# Changing a minibinder against a bacterial SufBD core domain protein

The surface covered by the binder lay near the C-terminal end of the target, a bacterial SufBD core domain-containing protein from the SUF system for iron-sulfur cluster assembly. It consisted of two β-strands and the loop between them, offering backbone groups for hydrogen bonding and a mix of polar and nonpolar side chains. The binder was an 88-residue miniprotein.

Target sequence: MLSIAVASSGQHQDAGAKMYHLAPRTTSKITSKSISRDGGRASYRGLVSISPRAKEARSRVVCDALIMDAKSRSDTYPTNRVLNNEVILEHEAYVSKIGVEQLYYLMSRGMSEAEAQTLIVRGFLEPVVGELPMEYAVELNRLVKLEMEGSVG

Starting binder sequence: GLRIKYSPNAKRLEAWYEKRGNELVVTVKAGNVTTEFIYPVSPDISDEEAAARLRRDARKIAANMGLTRLTEEYDPDDPNRPLRLTIQ

Co-folded model of the target and the binder:
């Protein structure tokens, strides 16, 4: 399961995934990536629930959030609810702020701040975009660029 | 057995329990990730038995994270009732 959210000024994007393991030896994988900018807020409220009969269940969750400025916020609240302890749960949660050094390096190579931010966002999304059919990857990259530039027709 | 991995940057784990009628809820938090272990129990479960389950779950998760130093905060009116565990 894959979720991508971009929250900009005046936006509060609330994403969530609920996975219920009801039988033995079931597996799940959740990848959530979010970007917040210009005072936007992205929230992830995920649940992985392990029922009493779900021994040897395996779940892997990766929550990855990129905060683009000091006015922006990311709230990640992943929860596991475990009624059978014979399970493997892997949860990785990363919250990163855009680094001044990274921005400065790209701008010293001739990029505008907006261009450098867009490149950083594309790099952040690349592992997910690389798994998409090319038509969807091209469209996603176009939409990210428009959102990062704040374009108005 | 129970295996739980959290983000490699988590250097601290906190845990506590709550009696909810016929359920004992043991909560373990590391970084932003919260795990609730839910046990069917008698409403009369002792704090000693609840604390034993709390310590077992917290230590298993801490071992998977390489954390070993346990600190316990106790209810000032009951030295057998831990309020919160920290492992780091």

All structures and all shifts in binding described here came from computation, not experiment.

In the starting model, the binder's first strand paired with target Val87, Leu89 and His91. Its fourth strand and the preceding loop paired with target Pro78, Asn80 and Val82. Each mutant was made from the best design so far and compared with it, and every change was in the binder.

## Mutant 1: glutamate 36 to leucine, isoleucine 38 to tryptophan, aspartate 57 to glycine

Together these changes were predicted to be neutral. The binder shifted, moving the backbone bonds of position 36 from target Asn80 and Val82 to Pro78 and Asn80. The new leucine lay against target Thr79, the tryptophan rested on Arg81 as isoleucine had, and the glycine lost a faint contact with Asn85. Gains and losses may have cancelled, and the starting design stayed.

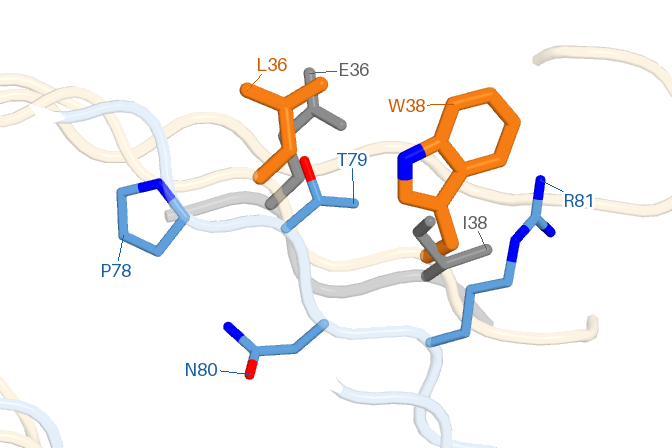
Glutamate 36 to leucine and isoleucine 38 to tryptophan beside target Pro78 to Arg81, with the old binder laid onto the new pose, old side chains gray, new ones orange and target residues blue. Only one of the repeated predictions is pictured each time, with dashes for its possible hydrogen bonds; a bond that most other predictions lack is treated as absent in the text.

## Mutant 2: glutamate 36 to proline, phenylalanine 37 to leucine

Predicted affinity hardly moved. Proline, which has no amide hydrogen to donate, kept a backbone bond to target Asn80 and met Thr79, but the bond to Val82 disappeared. Binder Leu37 touched target Asn80, whereas phenylalanine had covered Val82 and Asn85. The binder again settled differently, and neither change was kept.

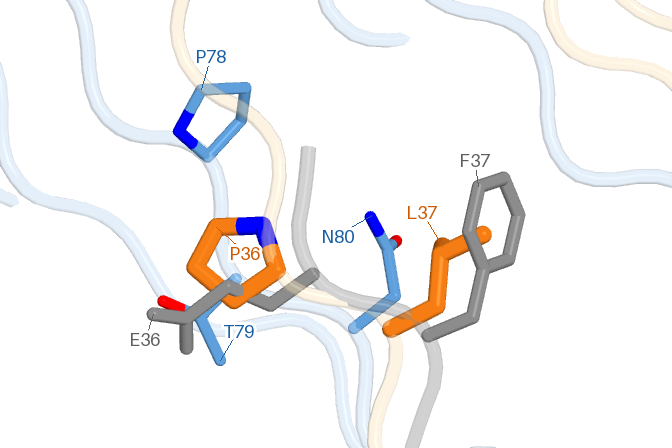
Glutamate 36 to proline and phenylalanine 37 to leucine near target Pro78, Thr79 and Asn80, with the old binder overlaid on the new pose.

## Mutant 3: leucine 2 to proline, lysine 5 to arginine, glutamate 36 to arginine

Predicted affinity rose sharply. Binder Leu2 had engaged only target Asn85, but proline gave up the backbone bond there and nestled against Val82, Asn85 and Leu89. Binder Arg5 kept lysine's strand pairing and added a salt bridge to target Glu90, despite the like charge of target Arg58 nearby. In the shifted pose, binder Arg36 paired with target Pro78 and Asn80 and lay across Thr79.

Position 36 had slid similarly in mutant 1 without benefit, so the new nonpolar packing and salt bridge were likelier explanations, though no change was tested alone. All three were carried forward.

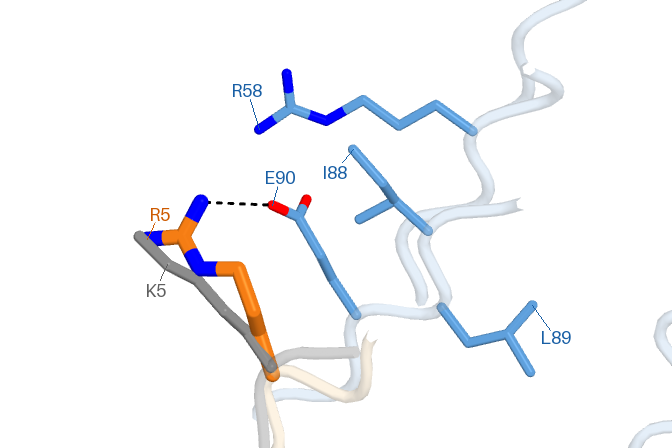
Lysine 5 to arginine, with target Arg58, Ile88, Leu89 and Glu90.

## Mutant 4: proline 2 to threonine, arginine 36 to serine, phenylalanine 37 to serine

This mutant underperformed in silico. Threonine only grazed target Val82 and Leu89, where proline had sat closely. Binder Ser36 preserved the strand pairing, but Ser37 could not replace phenylalanine's packing against target Asn80 and Leu89. Small polar side chains probably left this nonpolar patch poorly covered, and the changes were dropped.

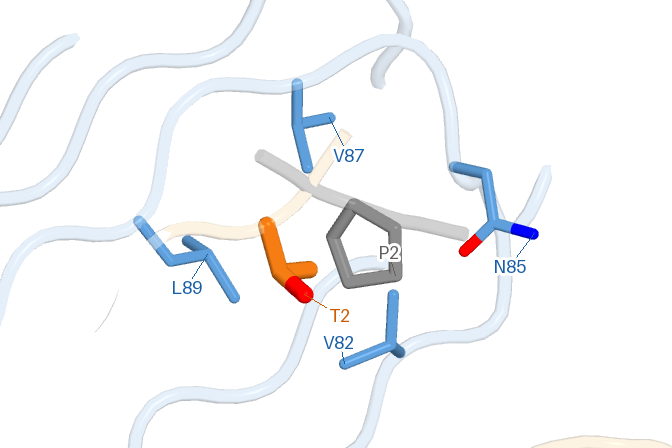
Proline 2 to threonine, with target Val82, Asn85, Val87 and Leu89.

## Mutant 5: threonine 35 to proline, tyrosine 74 to proline

The modelled interface improved. Binder Pro35 leaned on target Pro78 just as threonine had, and binder position 74 made no lasting contact before or after. The visible gain came at binder Tyr6, which now reached target Pro78 and Leu89 and hydrogen bonded to Asn80. Proline may have stiffened the binder's loop in a useful shape, but the two changes could not be separated. This became the best design so far.

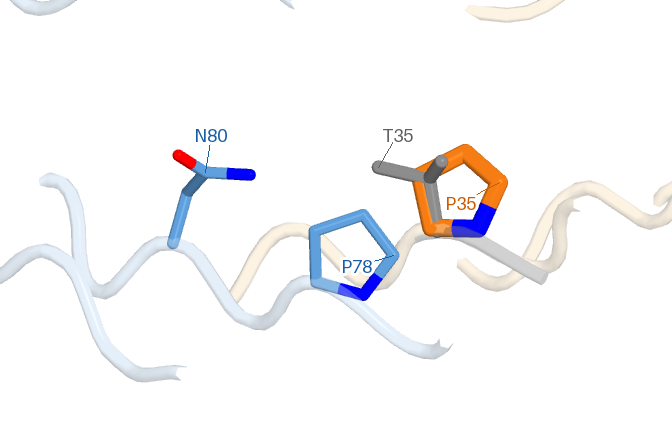
Threonine 35 to proline, with target Pro78 and Asn80.

## Mutant 6: arginine 3 to tyrosine, tyrosine 6 to aspartate, arginine 36 to glutamate

These changes were expected to reduce affinity greatly. Binder Tyr6 had spanned target Pro78, Leu89, Glu90 and His91, whereas aspartate merely brushed Ala93. Binder Tyr3 touched target Glu90 but lost arginine's backbone bonds to Val87 and Leu89, and binder Pro2 left its patch as the pose moved. Because binder Glu36 kept all of arginine's contacts, the damage probably lay along the first strand. The mutant was discarded.

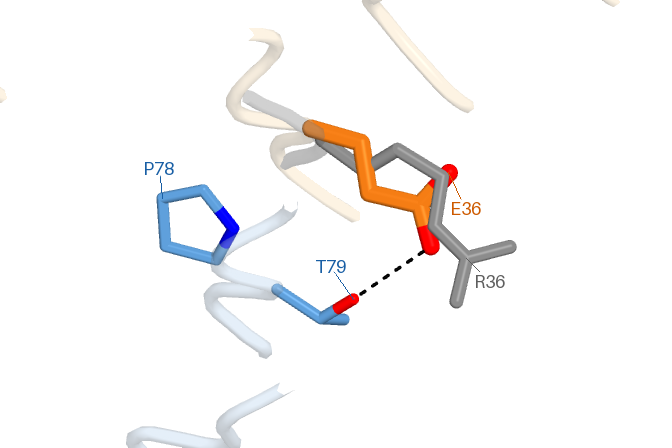
Arginine 36 to glutamate, with target Pro78 and Thr79.

## Mutant 7: arginine 3 to leucine, arginine 5 to glutamine, asparagine 32 to glutamine

The combination was predicted to be strongly deleterious. The binder's first strand slipped along its partner: Leu3 moved from target Ile88 to Glu90, and Gln5 paired with target His91 and Ala93 instead of Leu89 and His91. The salt bridge to target Glu90 vanished, along with the packing of binder Pro2. Binder Gln32 also lacked asparagine's hydrogen bond to the backbone of target Ser74. None of these changes was retained.

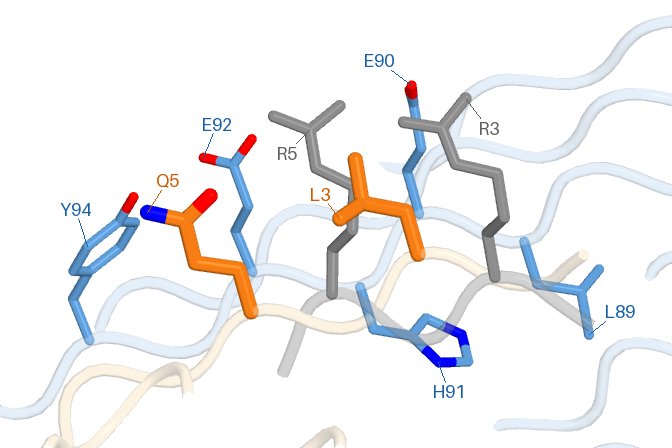
Arginine 5 to glutamine and arginine 3 to leucine along target Leu89 to Glu92 and Tyr94, with the old binder overlaid on the new pose.

## Mutant 8: proline 35 to isoleucine, phenylalanine 37 to tryptophan

Predicted affinity fell steeply. Isoleucine still touched target Pro78, but tryptophan kept only the Asn80 contact of phenylalanine and lost Leu89. Binder Pro2 also came away from target Val82 and Leu89. The larger ring may have crowded this shared patch, or the loop may have missed proline's rigidity. Both changes were set aside.

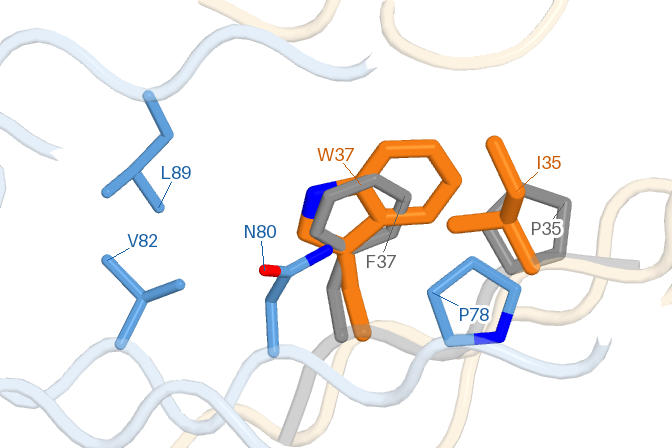
Phenylalanine 37 to tryptophan and proline 35 to isoleucine, with target Pro78, Asn80, Val82 and Leu89.

## Mutant 9: asparagine 32 to aspartate, proline 35 to phenylalanine, arginine 36 to glutamate

Here the modelled interface deteriorated badly. The pose shifted, and binder Phe35 lay on target Asn80, Leu89 and His91 rather than Pro78. Binder Glu36 moved its pairing to target Asn80 and Val82 and formed a salt bridge with Arg81. However, binder Asp32 lost asparagine's bonds to target Ser74 and Thr76, and binder Arg5 lost its bridge to target Glu90. The new contacts apparently could not compensate, so the best design so far stood.

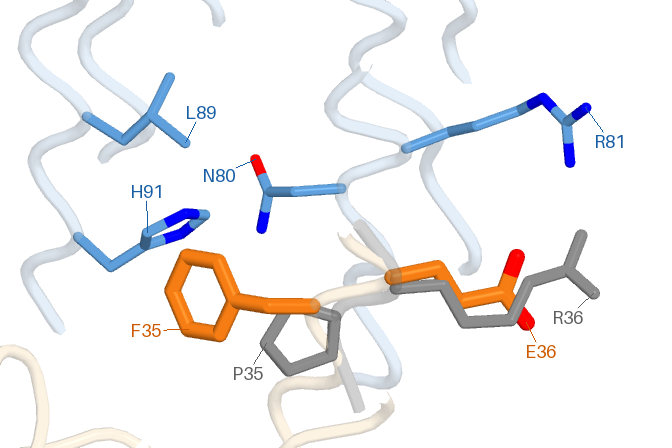
Arginine 36 to glutamate and proline 35 to phenylalanine near target Asn80, Arg81, Leu89 and His91, with the old binder overlaid on the new pose.

## Mutant 10: arginine 3 to tryptophan, valine 33 to alanine

This pair was predicted to be deleterious. Tryptophan paired with target Leu89 and His91 instead of Val87 and Leu89, and rested on Glu90 and Glu92 rather than Ile88. Binder Pro2 lost target Val82 and Asn85. Position 33 made only glancing contacts as either valine or alanine, so the displaced strand was the likelier cause. Neither change went forward.

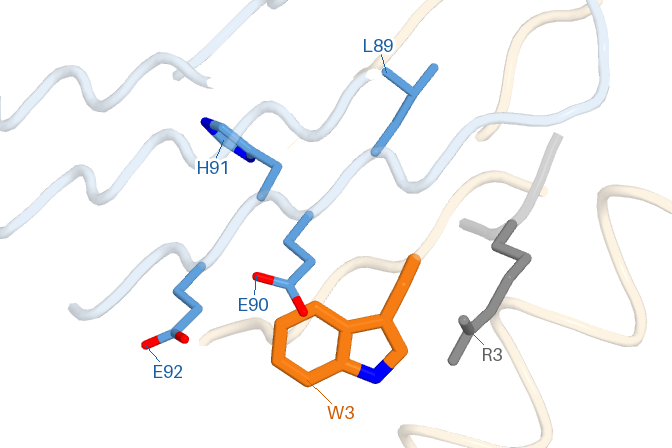
Arginine 3 to tryptophan along target Leu89 to Glu92, with the old binder overlaid on the new pose.

## Mutant 11: arginine 3 to glutamate, tyrosine 6 to phenylalanine, arginine 36 to glutamine

This mutant outperformed the best design so far in silico. Binder Glu3 kept arginine's backbone bonds and its packing on target Ile88. Binder Phe6 covered the same four residues as tyrosine without the hydrogen bond to target Asn80, and Gln36 kept the strand pairing while losing a hydrogen bond to target Thr79. Binder Arg5 gained contact with target Ile88. These small differences did not clearly explain the improvement, and all three changes were adopted.

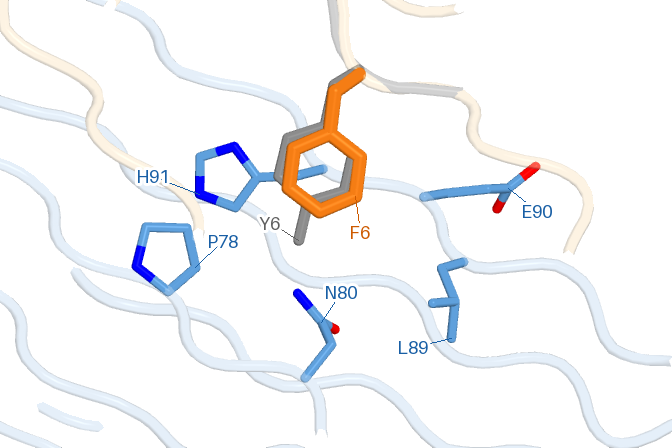
Tyrosine 6 to phenylalanine, with target Pro78, Asn80, Leu89, Glu90 and His91.

## Mutant 12: valine 33 to histidine, glutamine 36 to aspartate, asparagine 64 to serine

Predicted affinity fell. Binder Val33 had touched only target Pro78, while histidine also reached Cys63 and Ala93 and hydrogen bonded to Thr76. Binder Asp36 added a hydrogen bond to target Thr79, and binder position 64 stayed out of contact. Meanwhile binder Phe6 lost its hold on target Pro78, Leu89 and Glu90, which plausibly outweighed the extra polar bonds. The changes were not kept.

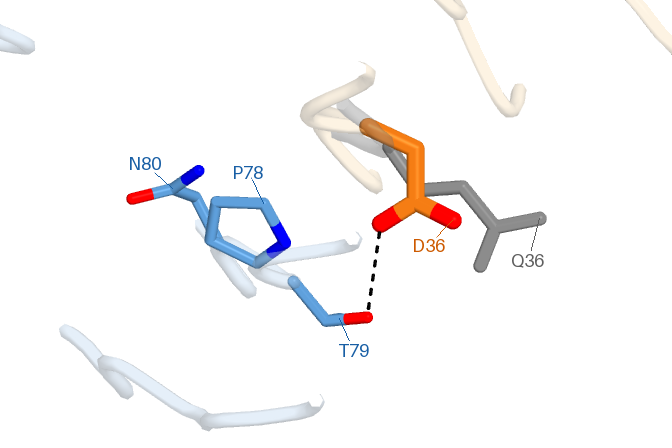
Glutamine 36 to aspartate, with target Pro78, Thr79 and Asn80.

## Mutant 13: valine 33 to histidine, glutamine 36 to aspartate

These two changes were also expected to reduce affinity. Binder His33 and Asp36 made the same contacts as in mutant 12, and Phe6 lost the same packing. The change at binder position 64 had therefore not been needed for the predicted decline. This pair was dropped too.

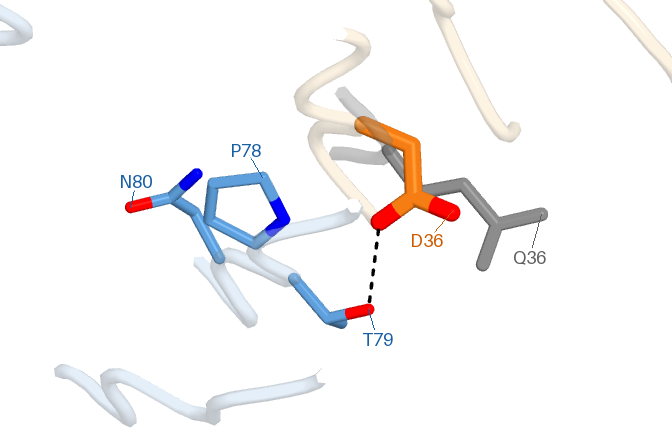
Glutamine 36 to aspartate, beside target Pro78, Thr79 and Asn80.

## Mutant 14: proline 2 to glutamate, glutamate 3 to lysine, arginine 5 to leucine

A large drop in affinity was predicted. Binder Glu2 formed a backbone bond to target Asn85 but abandoned proline's contacts with Val82 and Leu89, while Lys3 behaved much like the glutamate it replaced. Binder Leu5 avoided the like charge of target Arg58 but could not form a salt bridge with Glu90. Binder Phe6 lost most of its packing as well. Intact backbone pairing was apparently not enough, and the mutant was discarded.

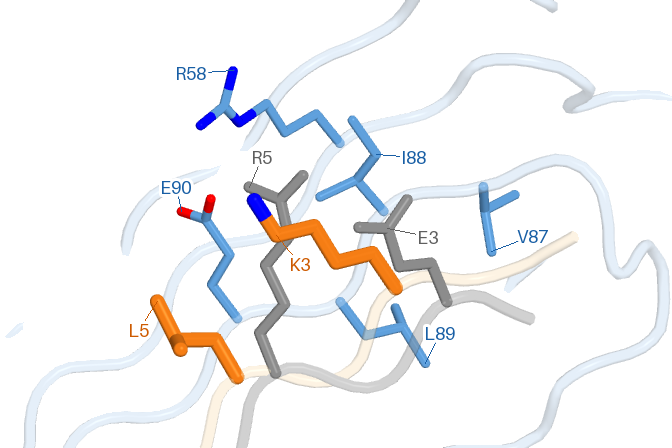
Arginine 5 to leucine and glutamate 3 to lysine, with target Arg58 and Val87 to Glu90.

## Mutant 15: proline 8 to methionine, valine 33 to histidine

Predicted affinity stayed about level. Methionine only skimmed target Ala93, where proline had made no stable contact. Histidine traded valine's contact with target Pro78 for Ala93, Tyr94, Val95 and a hydrogen bond to Thr76, while binder Phe6 also lost target Pro78. This result cast suspicion on binder Asp36 in mutants 12 and 13, although the methionine might have masked a cost of histidine. Neither change was adopted.

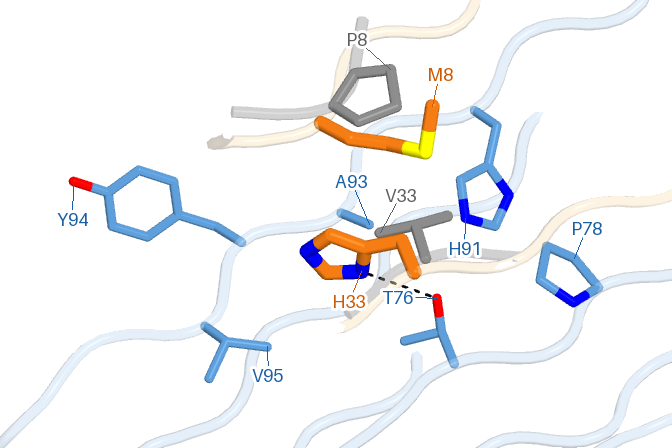
Valine 33 to histidine and proline 8 to methionine, with target Thr76, Pro78, His91 and Ala93 to Val95.

## The final design

Mutant 11 was the best overall, far outperforming the starting design in silico with a confidently modelled interface. It carried the binder's new Pro2, Glu3, Arg5, Phe6, Pro35, Gln36 and Pro74.

Final binder sequence: GPEIRFSPNAKRLEAWYEKRGNELVVTVKAGNVTPQFIYPVSPDISDEEAAARLRRDARKIAANMGLTRLTEEPDPDDPNRPLRLTIQ

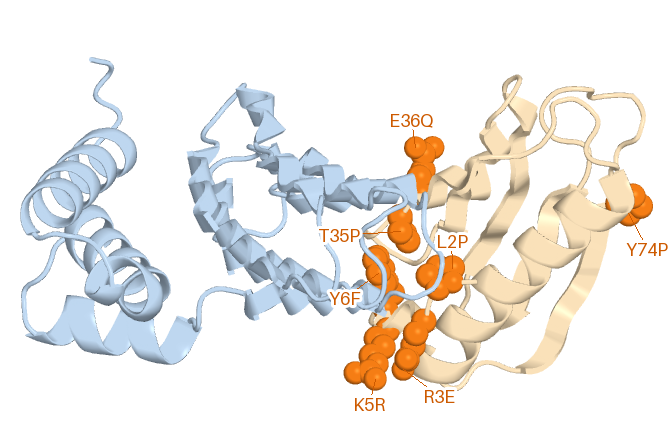
The whole final complex, with the target pale blue, the binder pale orange and side chains that differ from the start as orange spheres.

## What this target wanted from a binder

The predictions favored backbone pairing along both target strands: binder positions 3 and 5 with target Val87, Leu89 and His91, and binder positions 32, 34, 36 and 38 with target Thr76, Pro78, Asn80 and Val82.

Between those strands, they favored nonpolar cover for target Pro78, Val82 and Leu89, supplied by binder prolines at 2 and 35, phenylalanine at 37 and an aromatic ring at 6. Polar support came from binder Arg5 with target Glu90, binder Glu23 with target Arg81, and binder Asn32 with the backbone of target Ser74. Glutamate or arginine fitted binder position 3, and glutamine or arginine fitted 36.

The predictions disfavored mutants with bulky hydrophobic residues at binder position 3, which accompanied a displaced first strand, and those that replaced Pro2, Arg5, Asn32 or Pro35. Aspartate at 6, serine or tryptophan at 37, and introducing an acid at 36 also went with poorer models. Because changes came in groups, these preferences remained inferences, but extra polar contacts repeatedly failed to make up for lost central packing in the models.